An antibody Fv against a FeoA-like domain from Chromatiaceae

The starting design was an antibody Fv, with a heavy chain (HC) and a light chain (LC), set against the strands and loops of a ferrous iron transporter FeoA-like domain-containing protein from Chromatiaceae. All structures and binding effects described here were inferred by computation, not observed in experiments.

Target sequence: MDQRVSTSLTLAQLPVGACAVVTRIVGGHELHRKLRGLGIRLGTELRVEHRRGSGLVVSAGNTRIALGGGIVEKLTVSRLDQPS

Starting design: VH: DVQLQESGPSLVKPSQTLSLTCSVTGDTRFIYRWSWIRKFPGNRLEYMGFVTTNGSTYYNPSLKSRISITRDTSKNQYYLDLNSVTTEDTATYYCANSLLDYWGQGTLVTVSA VL: DIVLTQSPATLSVTPGNSVSLSCRASQSVDYQLHWYQQKSHESPRLLIKYLDIRASGIPSRFSGSGSGTDFTLSINSVETEDFGMYFCQQSRYKPWTFGGGTKLEIK

The two are predicted to dock like this:
């Protein structure tokens, strides 16, 4: 029905191997600039490679990116590898 | 860069199955699903559905059980089958990548007796 | 299904002038609103993704704005190659839907 009514899916909630697109970044200008410098913005497609503590290692194309727990909770995503 | 091209018949008779192929060249390593979209006369666009690289599908409910999207990853080809067509299925059909930023050139399919 | 209503249906403009195209959603689509251009006999071309992010190669005279249900594509100083159809598209809720389009034509 409506993902907004349930809860937003965050990058932190994805299992290893999941592929998703970033649909929202919850944070200020500085977080957006930091992520863009790492190659992450709205519309970036990510694959979850490993868990690392409360954070994740993801890949965006050929680039691997380590993201801390505080950041992975601020990235809203939509799964690309599932129909829903 | 990725290039997509649709192919198939330009004329299909009512009640038959419309079958189209999307052939893809270029770097597809980071494209995770492939979409079909159609444009009716009068400029109305409809998102039809997608297939993912692992074979999962999504279909627009407006097409009910008439649609099938499949793939042959060894050929980089993606297929649309639309069953039981009527004249209302006359449209230009496009394939596109995950984020709809690469589109094929489109193929006009006319459904006419 | 989310209905996207584009207005006006046709917009006549003299090259060099600026225009704004409207897209209104029947319910909030958050930032997941995108804009496409389609010229005669061509495929749609992505202009703006996720509200206000220009796609690769899109000139800075194109910009997107709005929020939630009300969205605007702005074209500063329209050039002759800009004439054609413009569509908005939402990707928040399946099925993903397109607006009915605005035709931009020479005045």
């Amino acid at each position: 029905m409506d993902q907004r009514v349930s809860t937003s899916l965050t990058l932190a909630q994805l299992p290893v191997g999941a592929c998703a697109v970033v649909t929202r970044i919850v944070g200020g200008h500085e977080l957006h600039r930091k992520l863009r410098g790492l190659g992450i913005r709205l519309g970036t497609e990510l694959r979850v490679e490993h868990r690392r503590g409360s954070g994740l290692v993801v890949s965006a194309g050929n680039t691997r990116i380590a993201l801390g727990g505080g950041i992975v909770e601020k990235l809203t995503v939509s799964r690309l590898d599932q129909p829903s | 860069d990725v290039q997509l091209q649709e192919s198939g018949p330009s004329l299909v008779k009512p009640s038959q199955t419309l079958s189209l192929t999307c052939s893809v060249t270029g770097d597809t390593r980071f494209i995770y699903r492939w979409s079909w979209i159609r444009k009716f006369p009068g400029n109305r666009l409809e998102y039809m559905g997608f297939v993912t690289t692992n074979g999962s599908t999504y279909y627009n409910p407006s097409l009910k059980s008439r649609i099938s999207i499949t793939r042959d990853t060894s050929k980089n080809q993606y297929y649309l089958d639309l069953n039981s067509v009527t004249t209302e299925d006359t449209a230009t059909y496009y394939c596109a990548n995950s984020l709809l930023d690469y589109w094929g050139q489109g193929t006009l399919v006319t459904v006419s007796a | 299904d989310i209905v996207l209503t584009q207005s006006p249906a046709t917009l006549s403009v003299t090259p060099g002038n600026s225009v704004s195209l409207s897209c209104r959603a029947s319910q909030s689509v958050d930032y997941q609103l995108h804009w496409y251009q389609q010229k005669s006999h061509e495929s749609p071309r992505l202009l703006i993704k996720y509200l206000d992010i220009r796609a690769s190669g899109i000139p800075s005279r194109f910009s997107g704005s709005g929020s939630g249900t009300d969205f605007t594509l702005s074209i500063n100083s329209v050039e002759t190659e800009d004439f054609g159809m413009y569509f908005c598209q939402q990707s928040r809720y399946k099925p993903w839907t397109f607006g009915g389009g605005t035709k931009l034509e020479i005045k």

Residues are numbered sequentially along each chain, not by an antibody numbering scheme. Binder residues carry HC or LC, and residues without a chain label belong to the target.

The heavy chain covered one side of the site. In CDR-H1, HC F30 lay against the target's G61 and N62, HC Y32 against C19, E45 and L80, and HC R33 against L80. CDR-H2 met the target's C-terminal tail, with HC T52 on D81 and HC F50, HC S56 and HC Y58 around P83. From CDR-H3, HC L99 reached the strand residues V21 and E45.

On the other side, LC Q32 touched T23, LC Y50 covered T23, L42 and G43, and LC I53 rested on R41 and L42. LC D30 formed a salt bridge with R24, and LC K94 hydrogen-bonded to the backbone of P83. The framework residue LC K49 sat near the similarly charged R41. Each mutant was made from, and compared with, the best design up to that point, called the baseline.

1. HC S98G was predicted to weaken binding to the target sharply. The serine, in CDR-H3, had only grazed E45, yet with glycine the complex had no reliable pose. So light a contact does not explain the size of the loss. Glycine allows more backbone conformations, and it may have loosened the short loop that presents HC L99. The starting design remained the baseline.

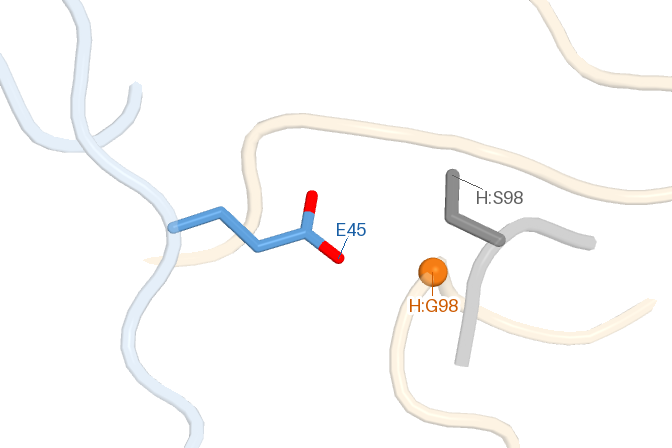
HC S98G beside target E45, with the old side chain in gray, the new one in orange and target residues in blue, as in all the close-ups. Here and below, any dashes link polar atoms that lie close in one sampled model; a bond that most other predictions lack is treated as absent in the text.

2. The HC F30W+Y32P variant was predicted to bind the target better. In CDR-H1, HC F30 had rested on the loop residues G61 and N62, whereas the larger tryptophan kept G61 and extended onto the strand residues R47 and S59. HC P32 retained the tyrosine's contacts with C19 and L80, left E45 and touched D81. An indole offers a broad face to an arginine side chain, and proline can stiffen a loop while supplying a compact nonpolar surface. Either could have helped, but their contributions were not separated. Both replacements entered the baseline.

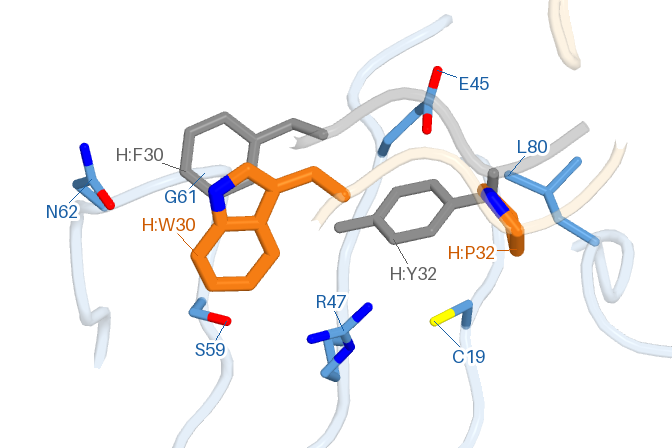
HC F30W+Y32P with target C19, E45, R47, S59, G61, N62 and L80.

3. For mutant HC R29L, predicted target binding was greatly diminished. HC R29, next to the new tryptophan, had made a backbone hydrogen bond to R47, while the leucine held no consistent contact with the target. Leucine has the same backbone groups as arginine, so the side chain presumably mattered indirectly, perhaps by keeping this part of CDR-H1 in position. The arginine was retained.

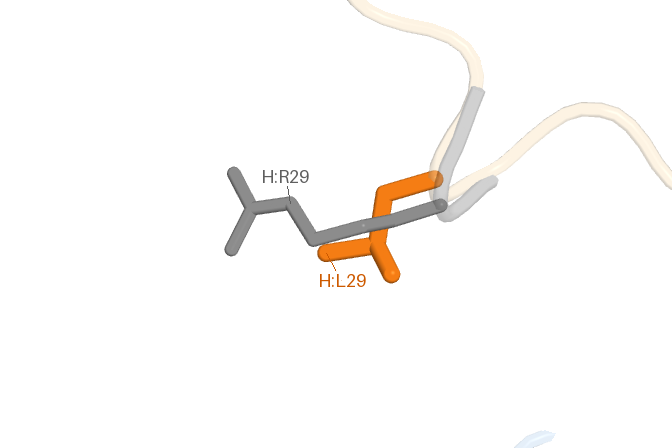
HC R29L, with the old binder laid onto the new pose and no target residue near enough to be drawn.

4. With LC Y50T+I53L, the modelled complex seemed far more loosely bound. In CDR-L2, LC Y50 had covered L42 and G43, and LC I53 had leaned on R41 and L42. The mutant could not be placed on the target with confidence. Threonine is probably too short to cover the flat patch left by a glycine, and leucine branches differently from isoleucine. Neither replacement could be blamed alone, and neither was kept.

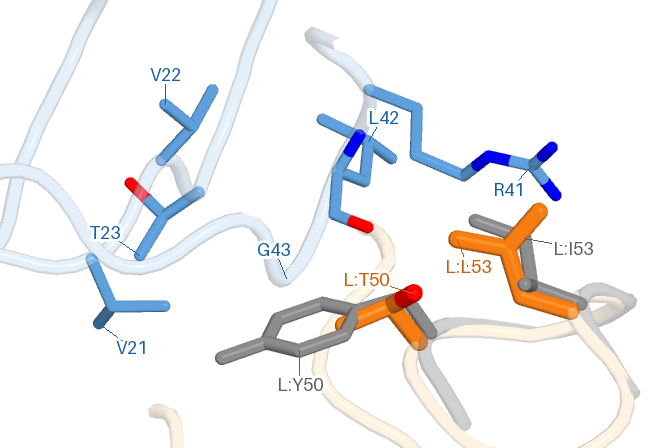
LC Y50T+I53L laid onto the earlier design's pose, with target V21, V22, T23, R41, L42 and G43.

5. HC R29F weakened predicted binding to the target by a wide margin. The arginine's backbone hydrogen bond to R47 gave way to a complex with no dependable pose. Both an aliphatic and an aromatic side chain had now fared badly here, suggesting that this position needed the polarity or flexible reach of arginine more than hydrophobic bulk. The baseline was unchanged.

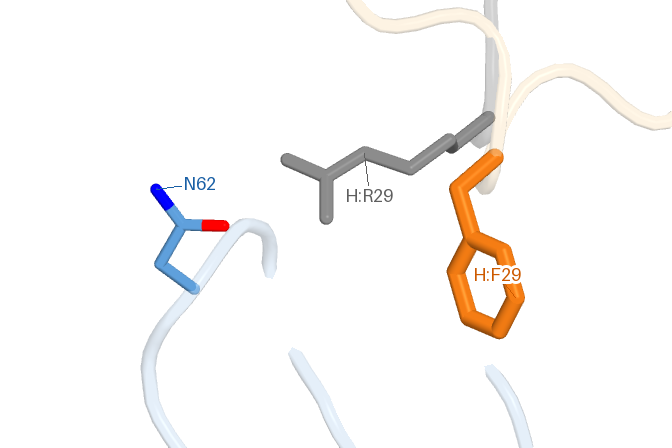
HC R29F near target N62.

6. The LC Y31E variant was computed to bind the target better. This CDR-L1 position lay against L42 both as tyrosine and as glutamate, so the contacts did not explain the gain. The methylenes of glutamate can still touch a leucine, and its negative charge may have suited a part of the target that carries R24 and R41, although no salt bridge from it was seen. LC Y31E was carried forward.

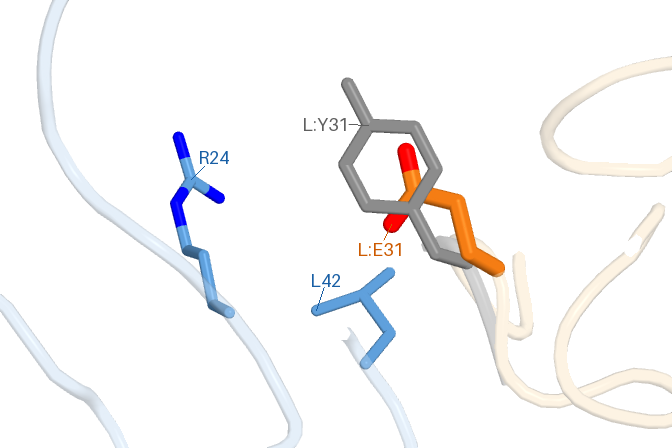
LC Y31E with target R24 and L42.

7. For mutant HC R33Y+F50L, modelled target binding was severely diminished. HC R33 had lain along L80, and HC F50 in CDR-H2 had supported Q82 and P83. After the replacements, no convincing pose remained. One exchanged a flexible, charged chain for a rigid ring, and the other removed an aromatic face of the kind that stacks well with proline. Either could have disturbed the seating of the target's tail, and the pair was discarded.

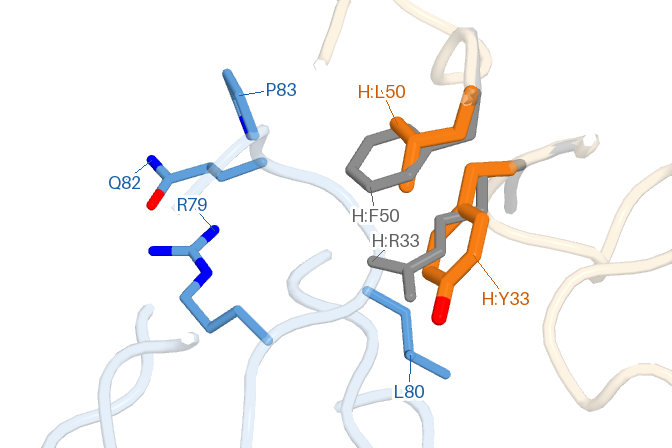
HC R33Y+F50L laid onto the earlier design's pose, with target R79, L80, Q82 and P83.

8. With HC R33K, the predicted complex seemed much more loosely bound. The arginine had contacted L80, whereas the lysine mutant had no well-defined position on the target. Since lysine preserves the positive charge, charge alone was evidently insufficient. The flat guanidinium group, with its greater reach and hydrogen-bonding capacity, may have been needed beside the tail. HC R33 stayed.

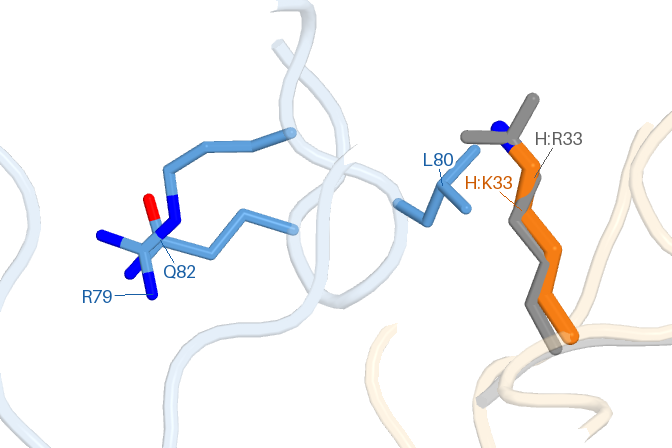
HC R33K with target R79, L80 and Q82.

9. HC F50Y was predicted to weaken binding to the target drastically. The phenylalanine had sat against Q82 and P83, and adding just a hydroxyl left the complex without a trustworthy pose. The ring may have occupied a snug space with no room or polar partner for that group. A close shape requirement would also be consistent with the leucine-containing mutant in trial 7. The phenylalanine was kept.

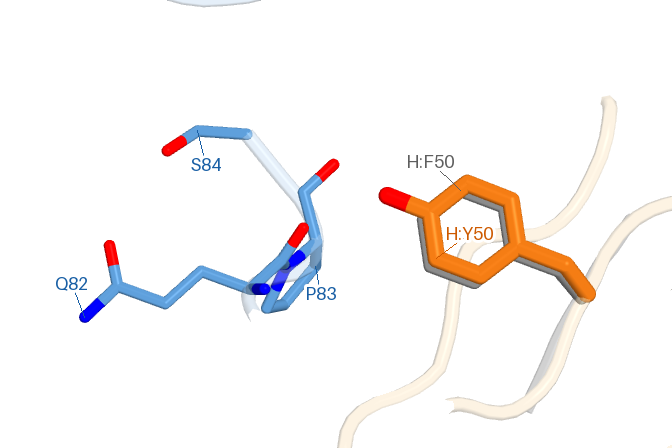
HC F50Y laid onto the earlier design's pose, with target Q82, P83 and S84.

10. The HC L99Y variant was expected to bind the target far worse. The leucine in CDR-H3 had fitted against V21 and E45, in the middle of the site, and the tyrosine mutant gave no reliable placement. A longer, rigid side chain with a polar tip probably crowded this strand surface and held the neighbouring loops away from it. The baseline kept HC L99.

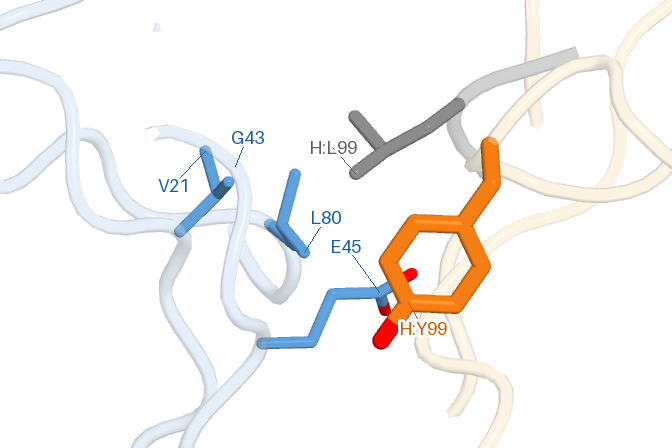
HC L99Y laid onto the earlier design's pose, with target V21, G43, E45 and L80.

11. For mutant HC W30E, predicted target binding was diminished. In the current baseline, the tryptophan spread across R47, S59, G61 and N62 and hydrogen-bonded to N62. Glutamate replaced all this with a salt bridge to R47, and the neighbouring HC R29 also lost a hydrogen bond to N62. An exposed charge pair, which competes with water, apparently could not make up for the lost coverage. The tryptophan was retained.

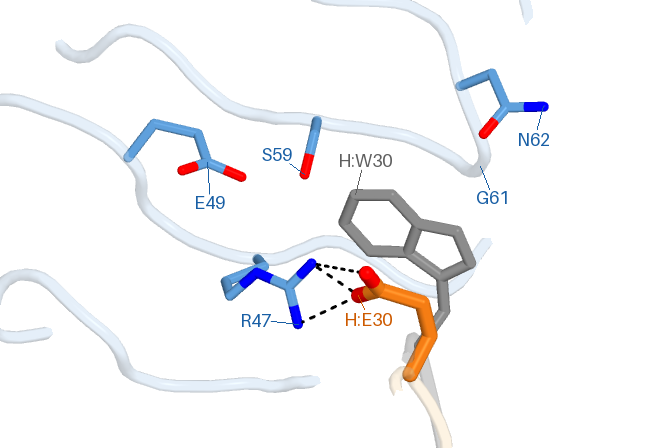
HC W30E with target R47, E49, S59, G61 and N62.

12. With LC Y50W, the modelled complex seemed more tightly bound. The tyrosine had by now been touching L42 and G43, and tryptophan kept these while also reaching V21 and T23. LC I53 lost its contact with L42 but stayed on R41. Because G43 has no side chain, it leaves an open surface on which a broad ring can lie, and the wider coverage probably outweighed that loss. LC Y50W joined the baseline.

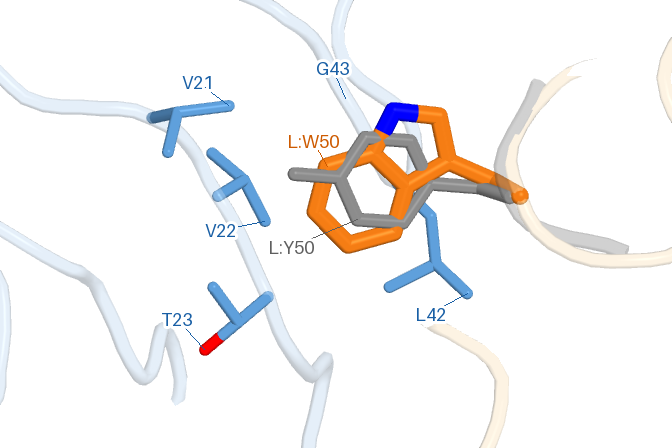
LC Y50W with target V21, V22, T23, L42 and G43.

13. HC P32R was computed to weaken binding to the target. Like the proline, arginine contacted C19 and L80, but it brought a positive charge close to R47. HC R29 lost its hydrogen bonds to R47 and N62, and HC W30 came off R47. Meanwhile HC R33 gained hydrogen bonds to the backbone of R79, L80 and Q82. Repulsion or the loss of proline's rigidity may have rearranged CDR-H1, and the new bonds to the tail did not appear to compensate. HC P32 stayed.

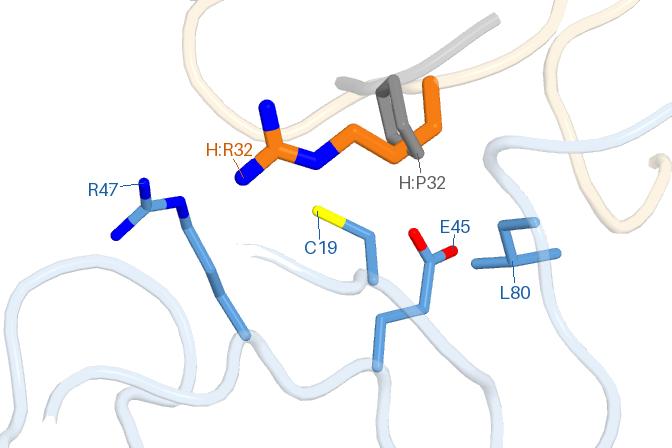
HC P32R with target C19, E45, R47 and L80.

14. The HC T52K+LC I53L variant was predicted to bind the target much worse. HC T52 had rested on D81 and LC I53 on R41, but the mutant found no dependable pose. Lysine might in principle pair with D81, though it could be too long for a space that threonine filled. LC I53L had also been present in trial 4 and was never tested alone, so the cause remained unresolved. Neither replacement was adopted.

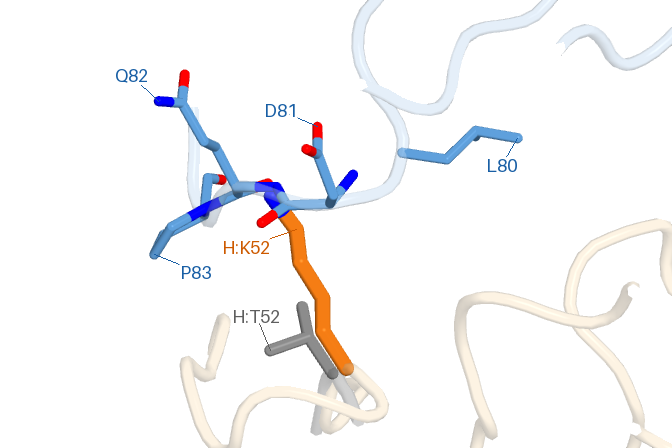
HC T52K laid onto the earlier design's pose, with target L80, D81, Q82 and P83.

15. For mutant HC Y58L, predicted target binding was roughly preserved. Tyrosine and leucine both touched P83 from CDR-H2. A nonpolar surface seemed to suffice here, without the ring or hydroxyl, in contrast to the sensitivity of HC F50 beside the same proline. With no clear gain, the baseline kept HC Y58.

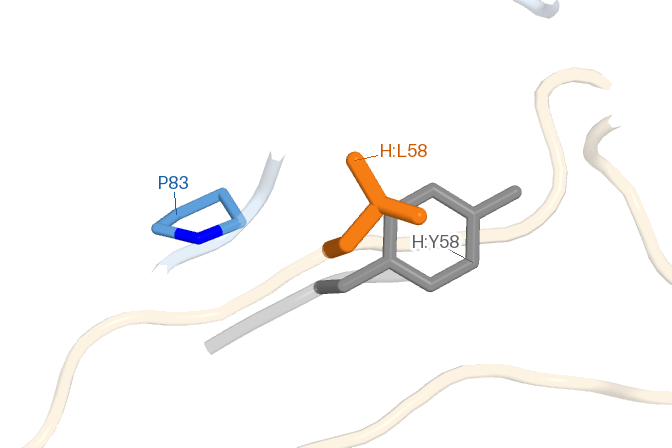
HC Y58L with target P83.

16. With HC P32R+LC E31M, the computed complex seemed far more loosely bound. HC R32 still touched C19 and L80, and LC M31 touched L42 as the glutamate had. As in trial 13, HC R29 lost its hydrogen bonds to R47 and N62, and HC W30 lost R47. The decline was larger than with HC P32R alone, suggesting a further cost from the methionine. This fitted a preference for negative charge at LC position 31, though the contacts did not demonstrate it. The baseline stood.

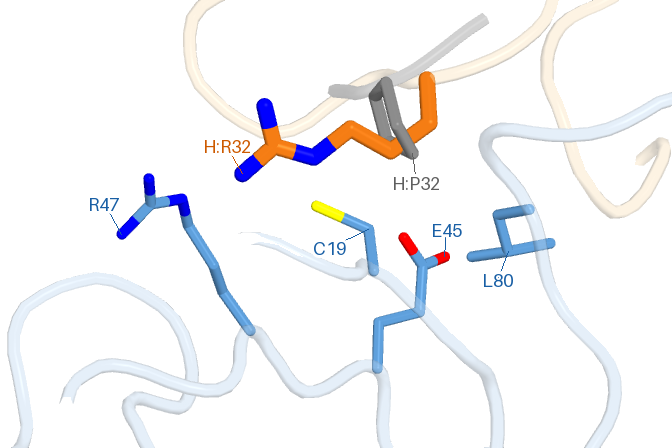
HC P32R with target C19, E45, R47 and L80.

17. HC F50S+LC W50V was predicted to weaken binding to the target severely. HC F50 had supported Q82 and P83, while LC W50 had spanned V21, T23, L42 and G43. With small side chains in both places, no credible pose was obtained. Losing aromatic surface on both sides of the site probably left gaps, although the share of each replacement was unknown. Both were rejected.

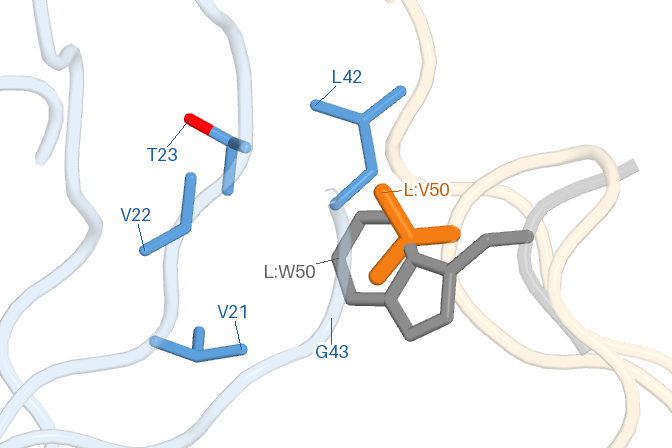
LC W50V with target V21, V22, T23, L42 and G43.

The best design overall was the baseline established in trial 12, carrying HC F30W+Y32P and LC Y31E+Y50W. It was predicted to bind far better than the starting design, and its interface was modelled with confidence. HC D101 lay close to the similarly charged E45, a possible repulsion that no mutant tested.

Final design: VH: DVQLQESGPSLVKPSQTLSLTCSVTGDTRWIPRWSWIRKFPGNRLEYMGFVTTNGSTYYNPSLKSRISITRDTSKNQYYLDLNSVTTEDTATYYCANSLLDYWGQGTLVTVSA VL: DIVLTQSPATLSVTPGNSVSLSCRASQSVDEQLHWYQQKSHESPRLLIKWLDIRASGIPSRFSGSGSGTDFTLSINSVETEDFGMYFCQQSRYKPWTFGGGTKLEIK

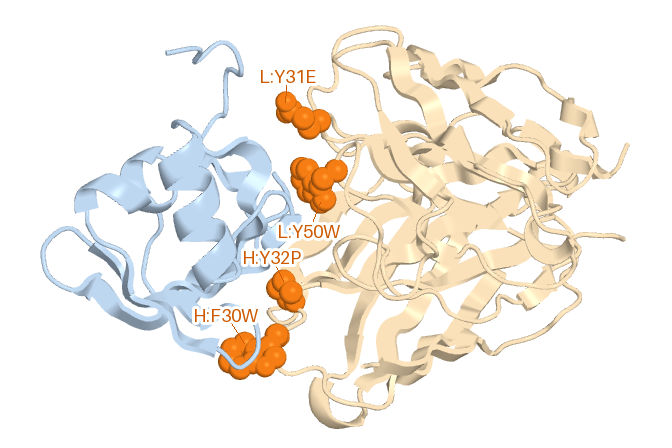
The whole final complex, with the target in pale blue, the binder in pale orange and the side chains that differ from the start as orange spheres.

For this target, the predictions favored broad aromatic cover on two patches: tryptophan at HC 30 over R47, S59, G61 and N62, and tryptophan at LC 50 over V21, T23, L42 and G43. Between them, they favored leucine over tyrosine at HC 99, with serine kept at HC 98. CDR-H1 did best with arginine at HC 29 for the hydrogen bonds to R47 and N62, proline at HC 32 against C19 and L80, and arginine at HC 33 along L80. The tail was best served by phenylalanine at HC 50, while HC 58 accepted either tyrosine or leucine. On the light chain, glutamate was preferred at LC 31 beside L42. HC T52 and LC I53 were best left in place, though they were only changed alongside other residues.

The predictions disfavored hydrophobic replacements at HC 29, positive charge at HC 32 near R47, glycine at HC 98, and trading the ring at HC 30 for a salt bridge. Mutants that shrank position 50 of either chain also fared badly, always with a second replacement present. Even the conservative HC R33K and HC F50Y carried large predicted losses, so the positions closest to the tail appeared to need an exact shape as well as the right chemistry.